# Reading an Antibody Interface on a Flavin-Nucleotide-Binding Protein

Let us begin with a tryptophan. It sits on a helix near the start of the target chain, a broad aromatic surface with arginines close by in sequence. The target was a flavin-nucleotide-binding protein from Microbacterium, and the binder was an antibody Fv, one heavy and one light variable domain. Everything called a binding effect here, like every structure, was computed by a model and never measured.

Target sequence: MRARDCWALLQGGGVGRLALVAVDGAPDLYPVDFTVHDGCLYVRSGPGSKLAALAARPQVAFETDGLDDGCRWSVVVRGQAARLDRDDEIEASGILDLVSSSPTPKHDFVCITPNRLSGRRFRVFPATAPQGAEQITGSPRVR

Starting antibody, our first reference: VH: QVQLVQSGPEVKKPGTSMKISCKASGFNLLNFLPQWVRQARGQRLEWIGWIHPIADQTNYAQKFQERVTITRDMSTSTAYMELSSLRSEDTAVYYCAASNLEPRSFDYWGQGTLVTVSS VL: DIQMTQSPSSLSASVGDRVTITCRASQSVEEYLNWYQQKPGRAPKLLIYAADDLQSGVPSRFSGSGSGTDFTLTISSLQPEDFATYYCQQGYENTYTFGQGTKLEIK

In silico complex, binder last:
């Protein structure tokens, strides 16, 4: 999948999974809301201390997926995460209102600057009209 | 009317530092990645680094990592690049540019700033 | 570091010629490959982005192709204003490298 196709799938925003290395060195995985703006992903951090880990280890992975016209797709983003700058002019610009899907303190947002995008798309059996078929989800094994 | 305007030429002695400014006008710098590139006479373009317009993030080419500092002041739509411990090999034209975050092209370029390092 | 190698390093051509310049990356840069034109004493000018997309205001005689490691800039019918140095540039993983350039001269 080309990068432009990955960006087209990401434009809708929604829910994804953010992977990072915690301060204790263990992997962490968080469901996050995300939006896309001008080649960056903006995510709201969950509770508290997760942002501290990013200061030391900004390398992250992010994944989101969906279903579109009977095709399951996924996009994996590898990149660097950083807190939004607290500069008064950036805050006054309204960019946080454009990238936020819910109210939250502005310093709990991070920007993921993608280094690499990869995407997969595969056809699932469409969920047919409900007839008790075992293939309603079409849970394919994607690697 | 879309412009990146850089500060004027500099002549520096070895061991000193230089700092170049780059002011954007006619477009919103918040939508671009401020970039710095240099070109010595007869040589290829050489990437120095970028600064994110709204996140606390910079990325420098390894060659410059220990000597370069890139900063920004978004209230004046201005980016800055400072290079320390100057040597004669740092004599070059220094360009600022504004790149798209995707597809990572350098869409707008400043006029260039000649920095001459000589004793 | 991703190394970018252009071929040829210089080229002589006549007005009206078809010109092809190649750019090779040391590893896949996917479609993060851009082309620039630079005239003496001037800043570079973006021609092609994302391997094959034409920048606004650039004449349609310029085209790009390729993906991964091998890329081509083509000028279908050379004009007097096209004599310049051409650079490719990769932006894979938000690090940046330019090719050594191809000087296109009138002959």
């Amino acid at each position: 999948m080309r990068a432009r196709d990955c960006w087209a799938l990401l434009q809708g925003g929604g829910v994804g999974r953010l992977a990072l290395v915690a301060v204790d060195g263990a992997p962490d995985l968080y469901p996050v809301d995300f939006t896309v703006h001008d080649g960056c992903l903006y995510v709201r951090s969950g509770p508290g201390s997760k942002l501290a880990a990013l200061a030391a280890r900004p390398q992250v992975a992010f994944e989101t997926d969906g279903l579109d016209d009977g095709c399951r797709w996924s996009v994996v983003v590898r990149g660097q995460a950083a807190r939004l700058d607290r500069d008064d002019e950036i805050e006054a610009s309204g960019i946080l209102d454009l990238v936020s899907s819910s109210p939250t303190p502005k310093h709990d947002f991070v920007c993921i600057t993608p280094n690499r995008l990869s995407g997969r798309r595969f056809r699932v059996f469409p969920a047919t009209a409900p007839q008790g078929a075992e293939q309603i989800t079409g849970s394919p094994r994607v690697r | 009317q879309v412009q990146l305007v850089q500060s004027g030429p500099e002549v520096k002695k070895p061991g000193t530092s230089m700092k170049i400014s780059c002011k954007a006008s006619g477009f919103n710098l918040l939508n671009f990645l401020p970039q710095w590139v240099r070109q010595a006479r007869g040589q290829r373009l050489e990437w120095i680094g970028w600064i994110h317009p709204i996140a606390d993030q910079t990325n420098y080419a390894q060659k410059f990592q220990e000597r370069v500092t890139i900063t920004r002041d978004m209230s004046t739509s201005t980016a800055y690049m400072e290079l320390s411990s100057l040597r004669s090999e740092d004599t070059a034209v220094y360009y600022c540019a504004a790149s798209n975050l995707e597809p990572r092209s350098f869409d707008y370029w400043g006029q260039g700033t000649l920095v001459t390092v000589s004793s | 570091d991703i190394q970018m190698t252009q071929s040829p390093s210089s080229l002589s051509a006549s007005v009206g010629d078809r010109v092809t310049i190649t750019c090779r990356a040391s590893q896949s840069v996917e479609e993060y490959l851009n082309w620039y034109q630079q005239k003496p004493g001037r800043a570079p000018k973006l021609l092609i982005y994302a391997a094959d997309d034409l920048q606004s205001g650039v004449p349609s005689r310029f085209s790009g192709s390729g993906s991964g490691t091998d890329f081509t800039l083509t000028i279908s019918s050379l004009q007097p204003e096209d004599f310049a140095t051409y650079y490719c540039q990769q932006g894979y993983e938000n690090t940046y490298t330019f090719g050594q350039g191809t000087k296109l001269e009138i002959k």

Residues were numbered sequentially along each chain. The tryptophan was target Trp7. Arg2 and Arg4 lay beside it, Gly39 and Cys40 nearby, and Thr113 to Leu117 formed a strand. A greasy patch held Leu84, Ile90 and Ile95.

## The Asn115 strand and the Trp7 helix

The first candidate carried light-chain p.Asn94Gly, in the third light loop. The asparagine side chain had hydrogen-bonded to the backbone of target Pro114. The predicted effect was strongly negative, and the reference stayed. The model could not place the glycine with confidence. Having no side chain, glycine could not make the old bond, which probably mattered.

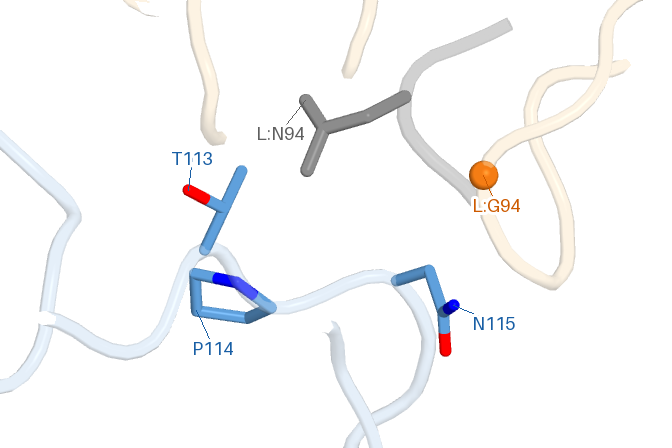
Close-up of light-chain p.Asn94Gly, old side chain gray and new one orange, with target Thr113, Pro114 and Asn115 in blue. Each close-up shows one of several predicted models, with close polar atoms joined by dashes; the description keeps to bonds found in a majority of the models.

Next came heavy-chain p.Glu102Lys, in the third heavy loop. The glutamate had hydrogen-bonded to target Trp7 and rested against it. This candidate was predicted to bind more tightly, and it became the reference. The lysine lay against Trp7 and also Gly39, while light-chain Asn94 gained a hydrogen bond to Asn115. Lysine's longer side chain probably covered more of the surface.

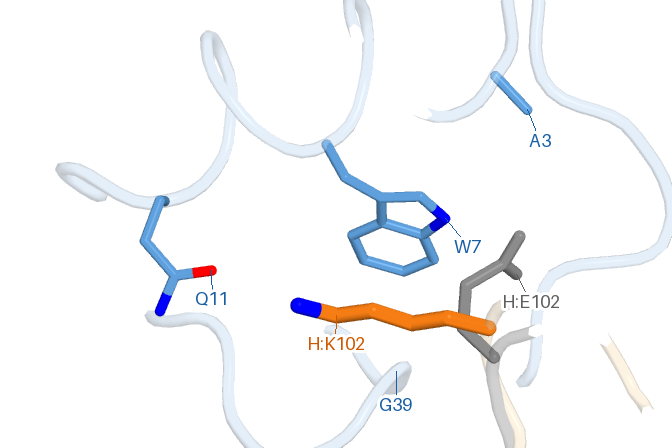
Close-up of heavy-chain p.Glu102Lys with target Ala3, Trp7, Gln11 and Gly39.

The following candidate combined heavy-chain p.Asn31Val and p.Leu101Val with light-chain p.Glu31Asp. Heavy Asn31 had touched target Asp38, and Leu101 had touched Gly39. Light Glu31 had formed a salt bridge with Arg2, contacted Ala3 and hydrogen-bonded to its backbone. By the model, the trio was far less likely to bind, so the reference was kept. None of the new residues settled into a trustworthy position. All three were shorter or less polar than their predecessors, which may have cost contacts, but their shares were not separated.

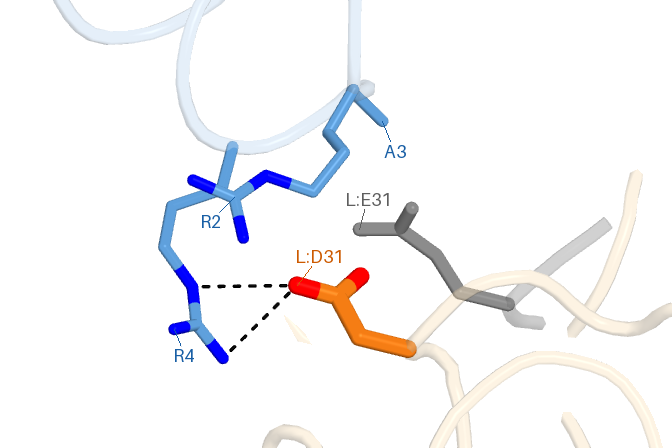
Close-up of light-chain p.Glu31Asp with target Arg2, Ala3 and Arg4.

## Gly39, Arg116 and the light-chain loops

Here heavy-chain p.Leu101Phe was paired with light-chain p.Glu93Asp. The leucine had rested on target Gly39, and the glutamate on Asn115. The pair was predicted to bind more weakly, and the reference did not change. Phe101 covered Gly39 and Cys40, and heavy Ala55 gained contact with Cys111, yet light Asp93 only grazed Asn115 and Arg116. The shorter acid's lost contact may have outweighed those gains, though the pair was not split.

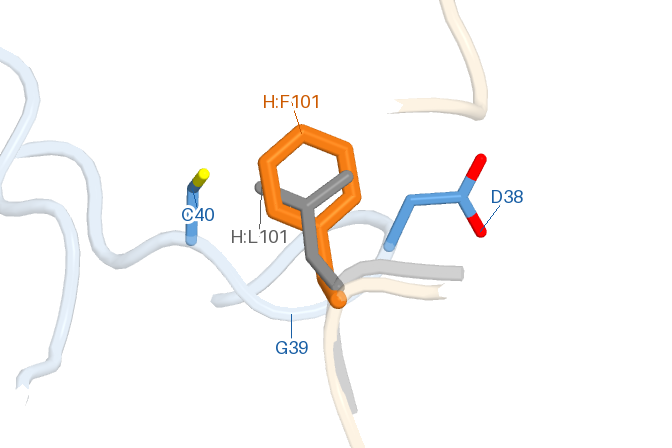
Close-up of heavy-chain p.Leu101Phe with target Asp38, Gly39 and Cys40.

Another candidate joined light-chain p.Asp52Glu, in the second loop, to p.Tyr92Ala, in the third. Asp52 had bridged target Arg2 and Arg4 by charge, and Tyr92 had hydrogen-bonded to Arg116. The predicted effect was negative, and large; the reference held. Neither replacement was confidently placed. Alanine could not supply the tyrosine's side-chain hydrogen bond, a likely loss, but this pair alone could not say how much the glutamate contributed.

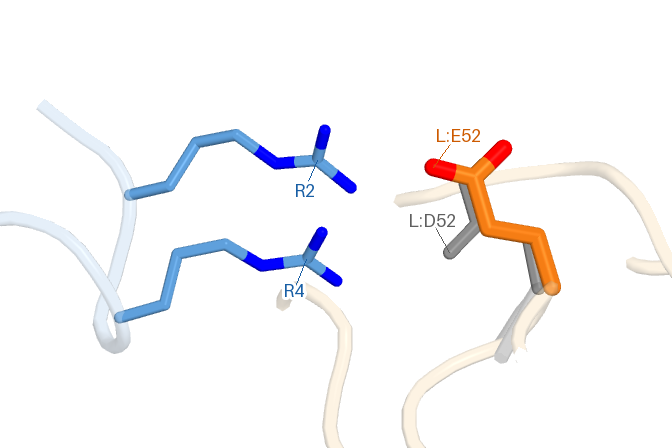
Close-up of light-chain p.Asp52Glu, laid onto the earlier design's pose, with target Arg2 and Arg4.

Then heavy-chain p.Leu30Ile, in the first loop, was combined with light-chain p.Asn94Tyr. Leu30 had only brushed target Ser93. Asn94 had hydrogen-bonded to Asn115 and to the backbone of Pro114. The model rated this candidate much less likely to bind, and the reference remained. It gave no dependable position for either new side chain. Tyrosine is far bulkier than asparagine and may not have fitted there, though the isoleucine's part was unresolved.

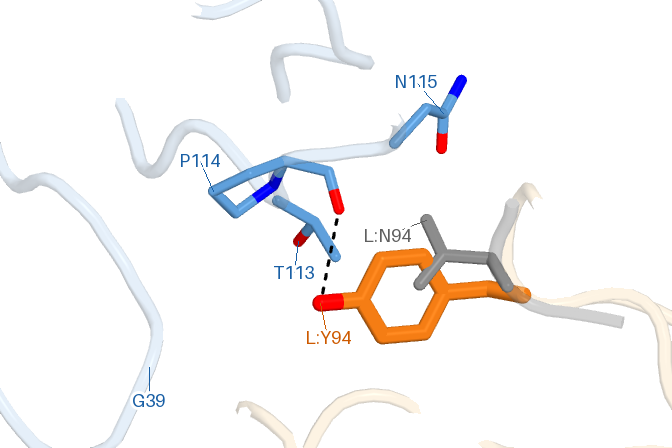
Close-up of light-chain p.Asn94Tyr with target Gly39, Thr113, Pro114 and Asn115.

Light-chain p.Tyr92Ala was then tried alone, against the same hydrogen bond to target Arg116. It was predicted to bind far more weakly, and the reference was unchanged. The alanine had no reliable placement. With no other mutation to share the blame, the loss of the tyrosine's ring and hydroxyl group was the probable cause in this setting.

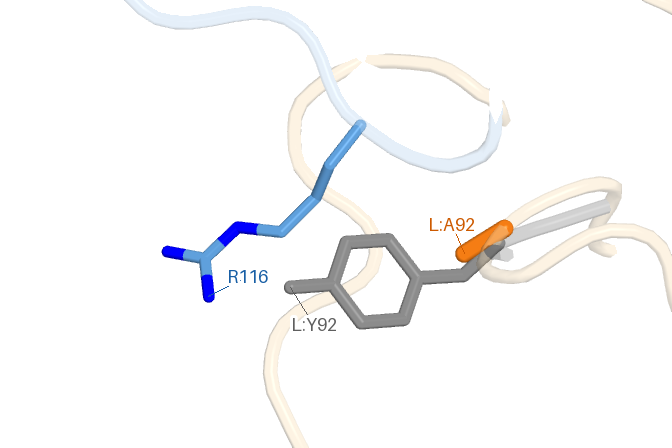
Close-up of light-chain p.Tyr92Ala, laid onto the earlier design's pose, with target Arg116.

## Both chains across the strands

Four mutations arrived together: heavy-chain p.Asn31His, p.Leu101Phe and p.Arg104His, with light-chain p.Asp52Glu. Asn31 had touched target Asp38, and Leu101 had touched Gly39. Arg104 had contacted Asn115 and hydrogen-bonded to the backbones of Pro114 and Asn115, while Asp52 had formed salt bridges with Arg2 and Arg4. The predicted effect was positive, and this set became the reference.

His31 added a hydrogen bond to Asp38. Phe101 spread over Asp38, Gly39, Cys40 and Thr113, and His104 kept the arginine's contacts. Glu52 held only Arg2. Light Tyr32 now contacted Arg116, but heavy Gln57 lost its hydrogen bond to Gln80, and light Glu93 lost contact with Asn115. Phenylalanine's larger aromatic surface may have helped; no single mutation earned the credit.

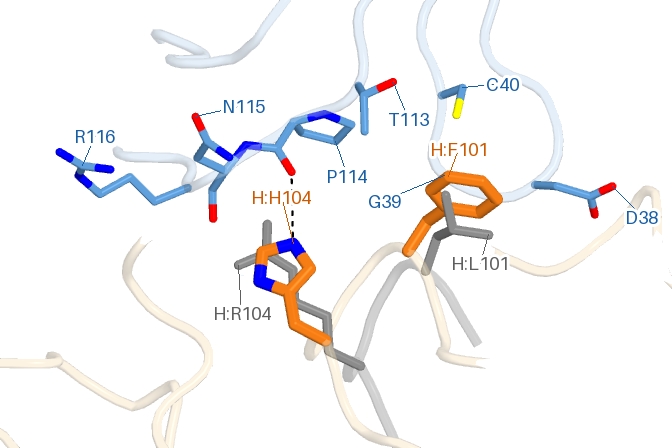
Close-up of heavy-chain p.Leu101Phe and p.Arg104His with target Asp38, Gly39, Cys40, Thr113, Pro114, Asn115 and Arg116.

Light-chain p.Tyr32Ile, in the first loop, was tested by itself. The tyrosine had rested against target Arg116 and hydrogen-bonded to the backbone of Leu117. By the model, the candidate was far less likely to bind, and the reference stood. The isoleucine found no confident position. It has neither an aromatic ring nor a hydroxyl group, so it probably could not replace either contact.

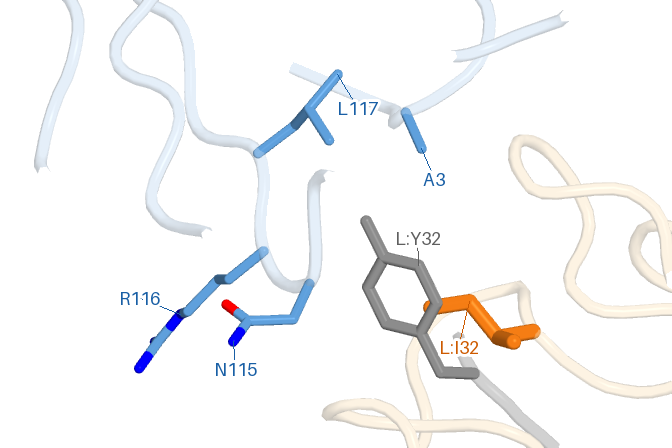
Close-up of light-chain p.Tyr32Ile with target Ala3, Asn115, Arg116 and Leu117.

The next candidate brought heavy-chain p.Ile54Leu, p.Gln57Ile and p.His104Arg together with light-chain p.Asn94Gly. Ile54 had sat among target Tyr42, Leu84, Ile90 and Ile95, with a backbone-to-backbone hydrogen bond to Asp85. Gln57 had contacted Ala82 and hydrogen-bonded to Thr113. His104 had held Asn115 and the Pro114 and Asn115 backbones, and Asn94 had touched Asn115. A much weaker predicted binder resulted, and the reference was retained. No replacement was placed with confidence. Isoleucine at position 57 could not make the glutamine's hydrogen bond, one plausible loss among four untested shares.

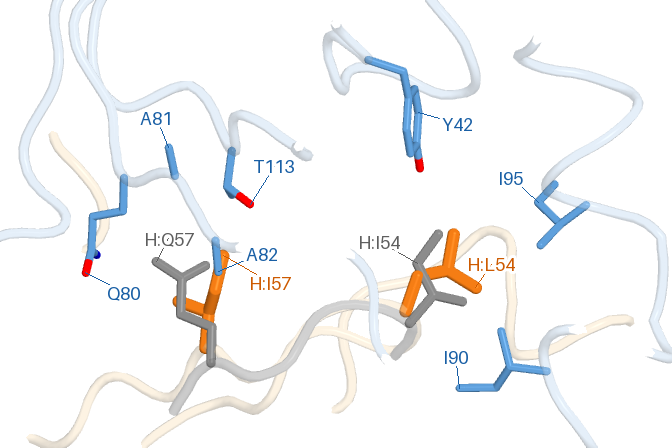
Close-up of heavy-chain p.Ile54Leu and p.Gln57Ile with target Tyr42, Gln80, Ala81, Ala82, Ile90, Ile95 and Thr113.

## The second heavy loop and its neighbors

Heavy-chain p.His31Asn, p.Asp56Gly and p.His104Arg formed the next set. His31 had contacted and hydrogen-bonded to target Asp38. Asp56 had made a backbone-to-backbone hydrogen bond with Arg83, and His104 had held Asn115 and the Pro114 and Asn115 backbones. The predicted effect was negative, so the reference stayed in place.

Asn31 still touched Asp38 but lost the hydrogen bond, and Gly56 had no steady contact. Arg104 matched the histidine's contacts. Heavy Arg72 gained a salt bridge with Glu89, yet His52 lost its hydrogen bond to Thr113, and Ile54 lost Tyr42 and its bond to Asp85. These losses fit the prediction but could not be traced to one mutation.

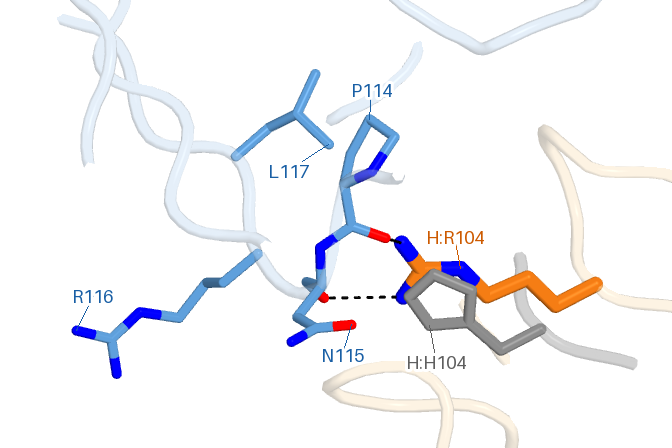
Close-up of heavy-chain p.His104Arg with target Pro114, Asn115, Arg116 and Leu117.

A further candidate paired heavy-chain p.Trp50Phe with p.Asp56Gly. Trp50 had only brushed target Gln80, while Asp56 had kept its backbone bond to Arg83. The model made this pair far less likely to bind, and the reference survived. Neither new residue held a steady contact. Arg72 again reached Glu89, but Ile54 lost Ile90, Ile95 and its bond to Asp85. Phenylalanine is smaller than tryptophan and may have supported the loop less well, though glycine's share was unknown.

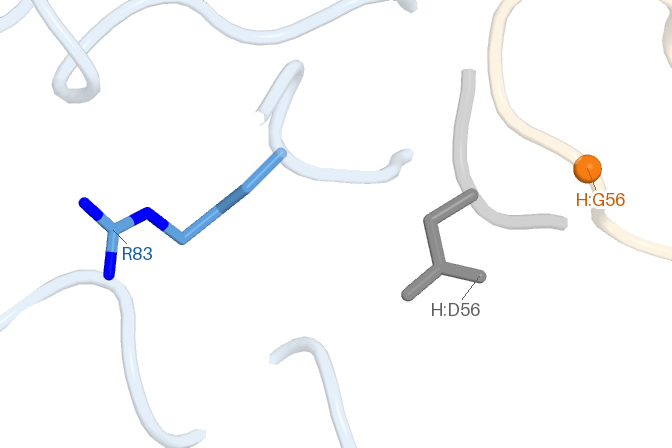
Close-up of heavy-chain p.Asp56Gly with target Arg83.

## The Arg116 corner

Three light-chain mutations came next: p.Glu30Asp, p.Tyr92Ala and p.Glu93Asp. Glu30 had barely met target Leu117, and Glu93 had no steady contact. Tyr92 had rested on Arg116 and hydrogen-bonded to it through both side chain and backbone. This trio was predicted to bind more tightly and became the reference.

Asp30 and Asp93 both formed salt bridges with Arg116, light Ser28 added a backbone hydrogen bond to it, and Ala92 only grazed it. On the heavy chain, Asp56 lost its bond to Arg83. Two negative charges facing a positive one may have made up for the missing tyrosine.

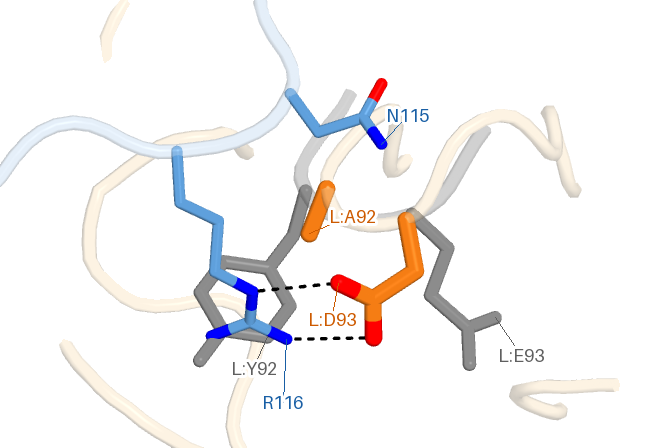
Close-up of light-chain p.Tyr92Ala and p.Glu93Asp with target Asn115 and Arg116.

Heavy-chain p.Pro103Thr was then joined to light-chain p.Asn94Gly. Pro103 had no steady target contact. Asn94 now rested on target Gln80 and hydrogen-bonded to Asn115 through its backbone. The predicted effect was positive, and the pair was carried forward. Thr103 still touched nothing steadily, and Gly94 kept the backbone bond. That bond needed no side chain, which may explain why glycine was tolerated; the contacts did not explain the gain itself.

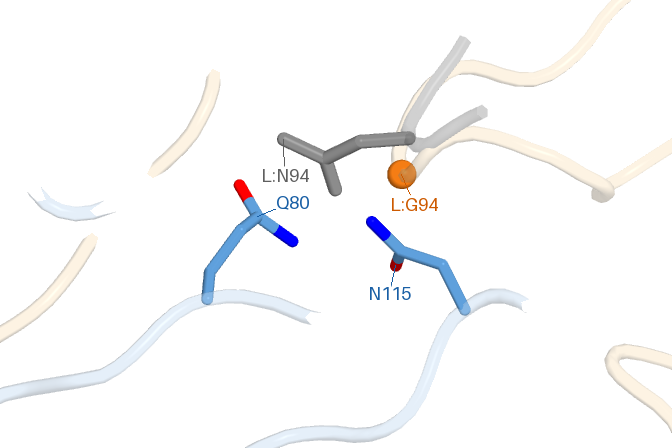
Close-up of light-chain p.Asn94Gly with target Gln80 and Asn115.

## The assembled complex

That candidate was the best overall, with a large predicted improvement over the starting antibody and a confidently modelled interface.

Best design: VH: QVQLVQSGPEVKKPGTSMKISCKASGFNLLHFLPQWVRQARGQRLEWIGWIHPIADQTNYAQKFQERVTITRDMSTSTAYMELSSLRSEDTAVYYCAASNFKTHSFDYWGQGTLVTVSS VL: DIQMTQSPSSLSASVGDRVTITCRASQSVDEYLNWYQQKPGRAPKLLIYAAEDLQSGVPSRFSGSGSGTDFTLTISSLQPEDFATYYCQQGADGTYTFGQGTKLEIK

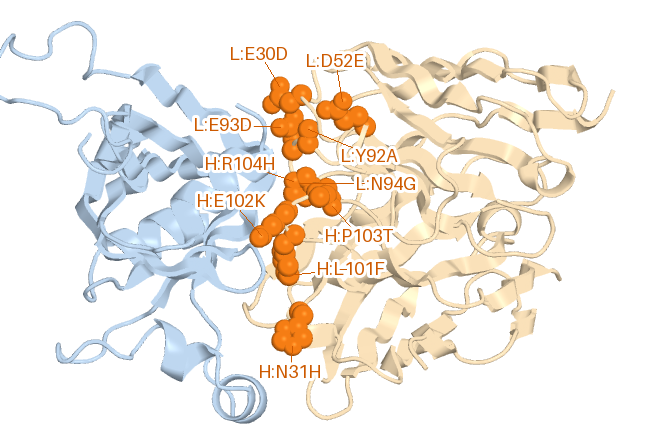
The whole complex, target pale blue and binder pale orange, with side chains that differ from the start shown as orange spheres.

## What this target wants from a binder

The predictions favored acids facing the target's arginines. Light Glu31, Glu52 and Asp53 served Arg2, with Asp53 also reaching Arg4; Asp30 and Asp93 served Arg116. Light Tyr32 looked worth keeping. Tyr92 mattered until the trio with two aspartates replaced it.

Around Trp7 and Gly39, they favored a long lysine at heavy 102 over glutamate. Phe101 suited Gly39, Cys40 and Thr113 in the best design, though it had also appeared in a weaker pair. At heavy 104, histidine and arginine made similar contacts, so that choice stayed open.

For the greasy patch, heavy Ile54 was the side chain to keep, with Trp50 nearby. Their replacements fared badly, but only in combinations, as did glycine at heavy 56. Light 94 depended on context: glycine failed alone early, then worked in a pair once the backbone held Asn115, while bulky tyrosine appeared only in a poor pair.

The predictions advised against removing an arginine's partner without supplying another. One loose end remained: heavy Asp73 sat near target Glu89, like charge beside like, and no candidate tested a change there.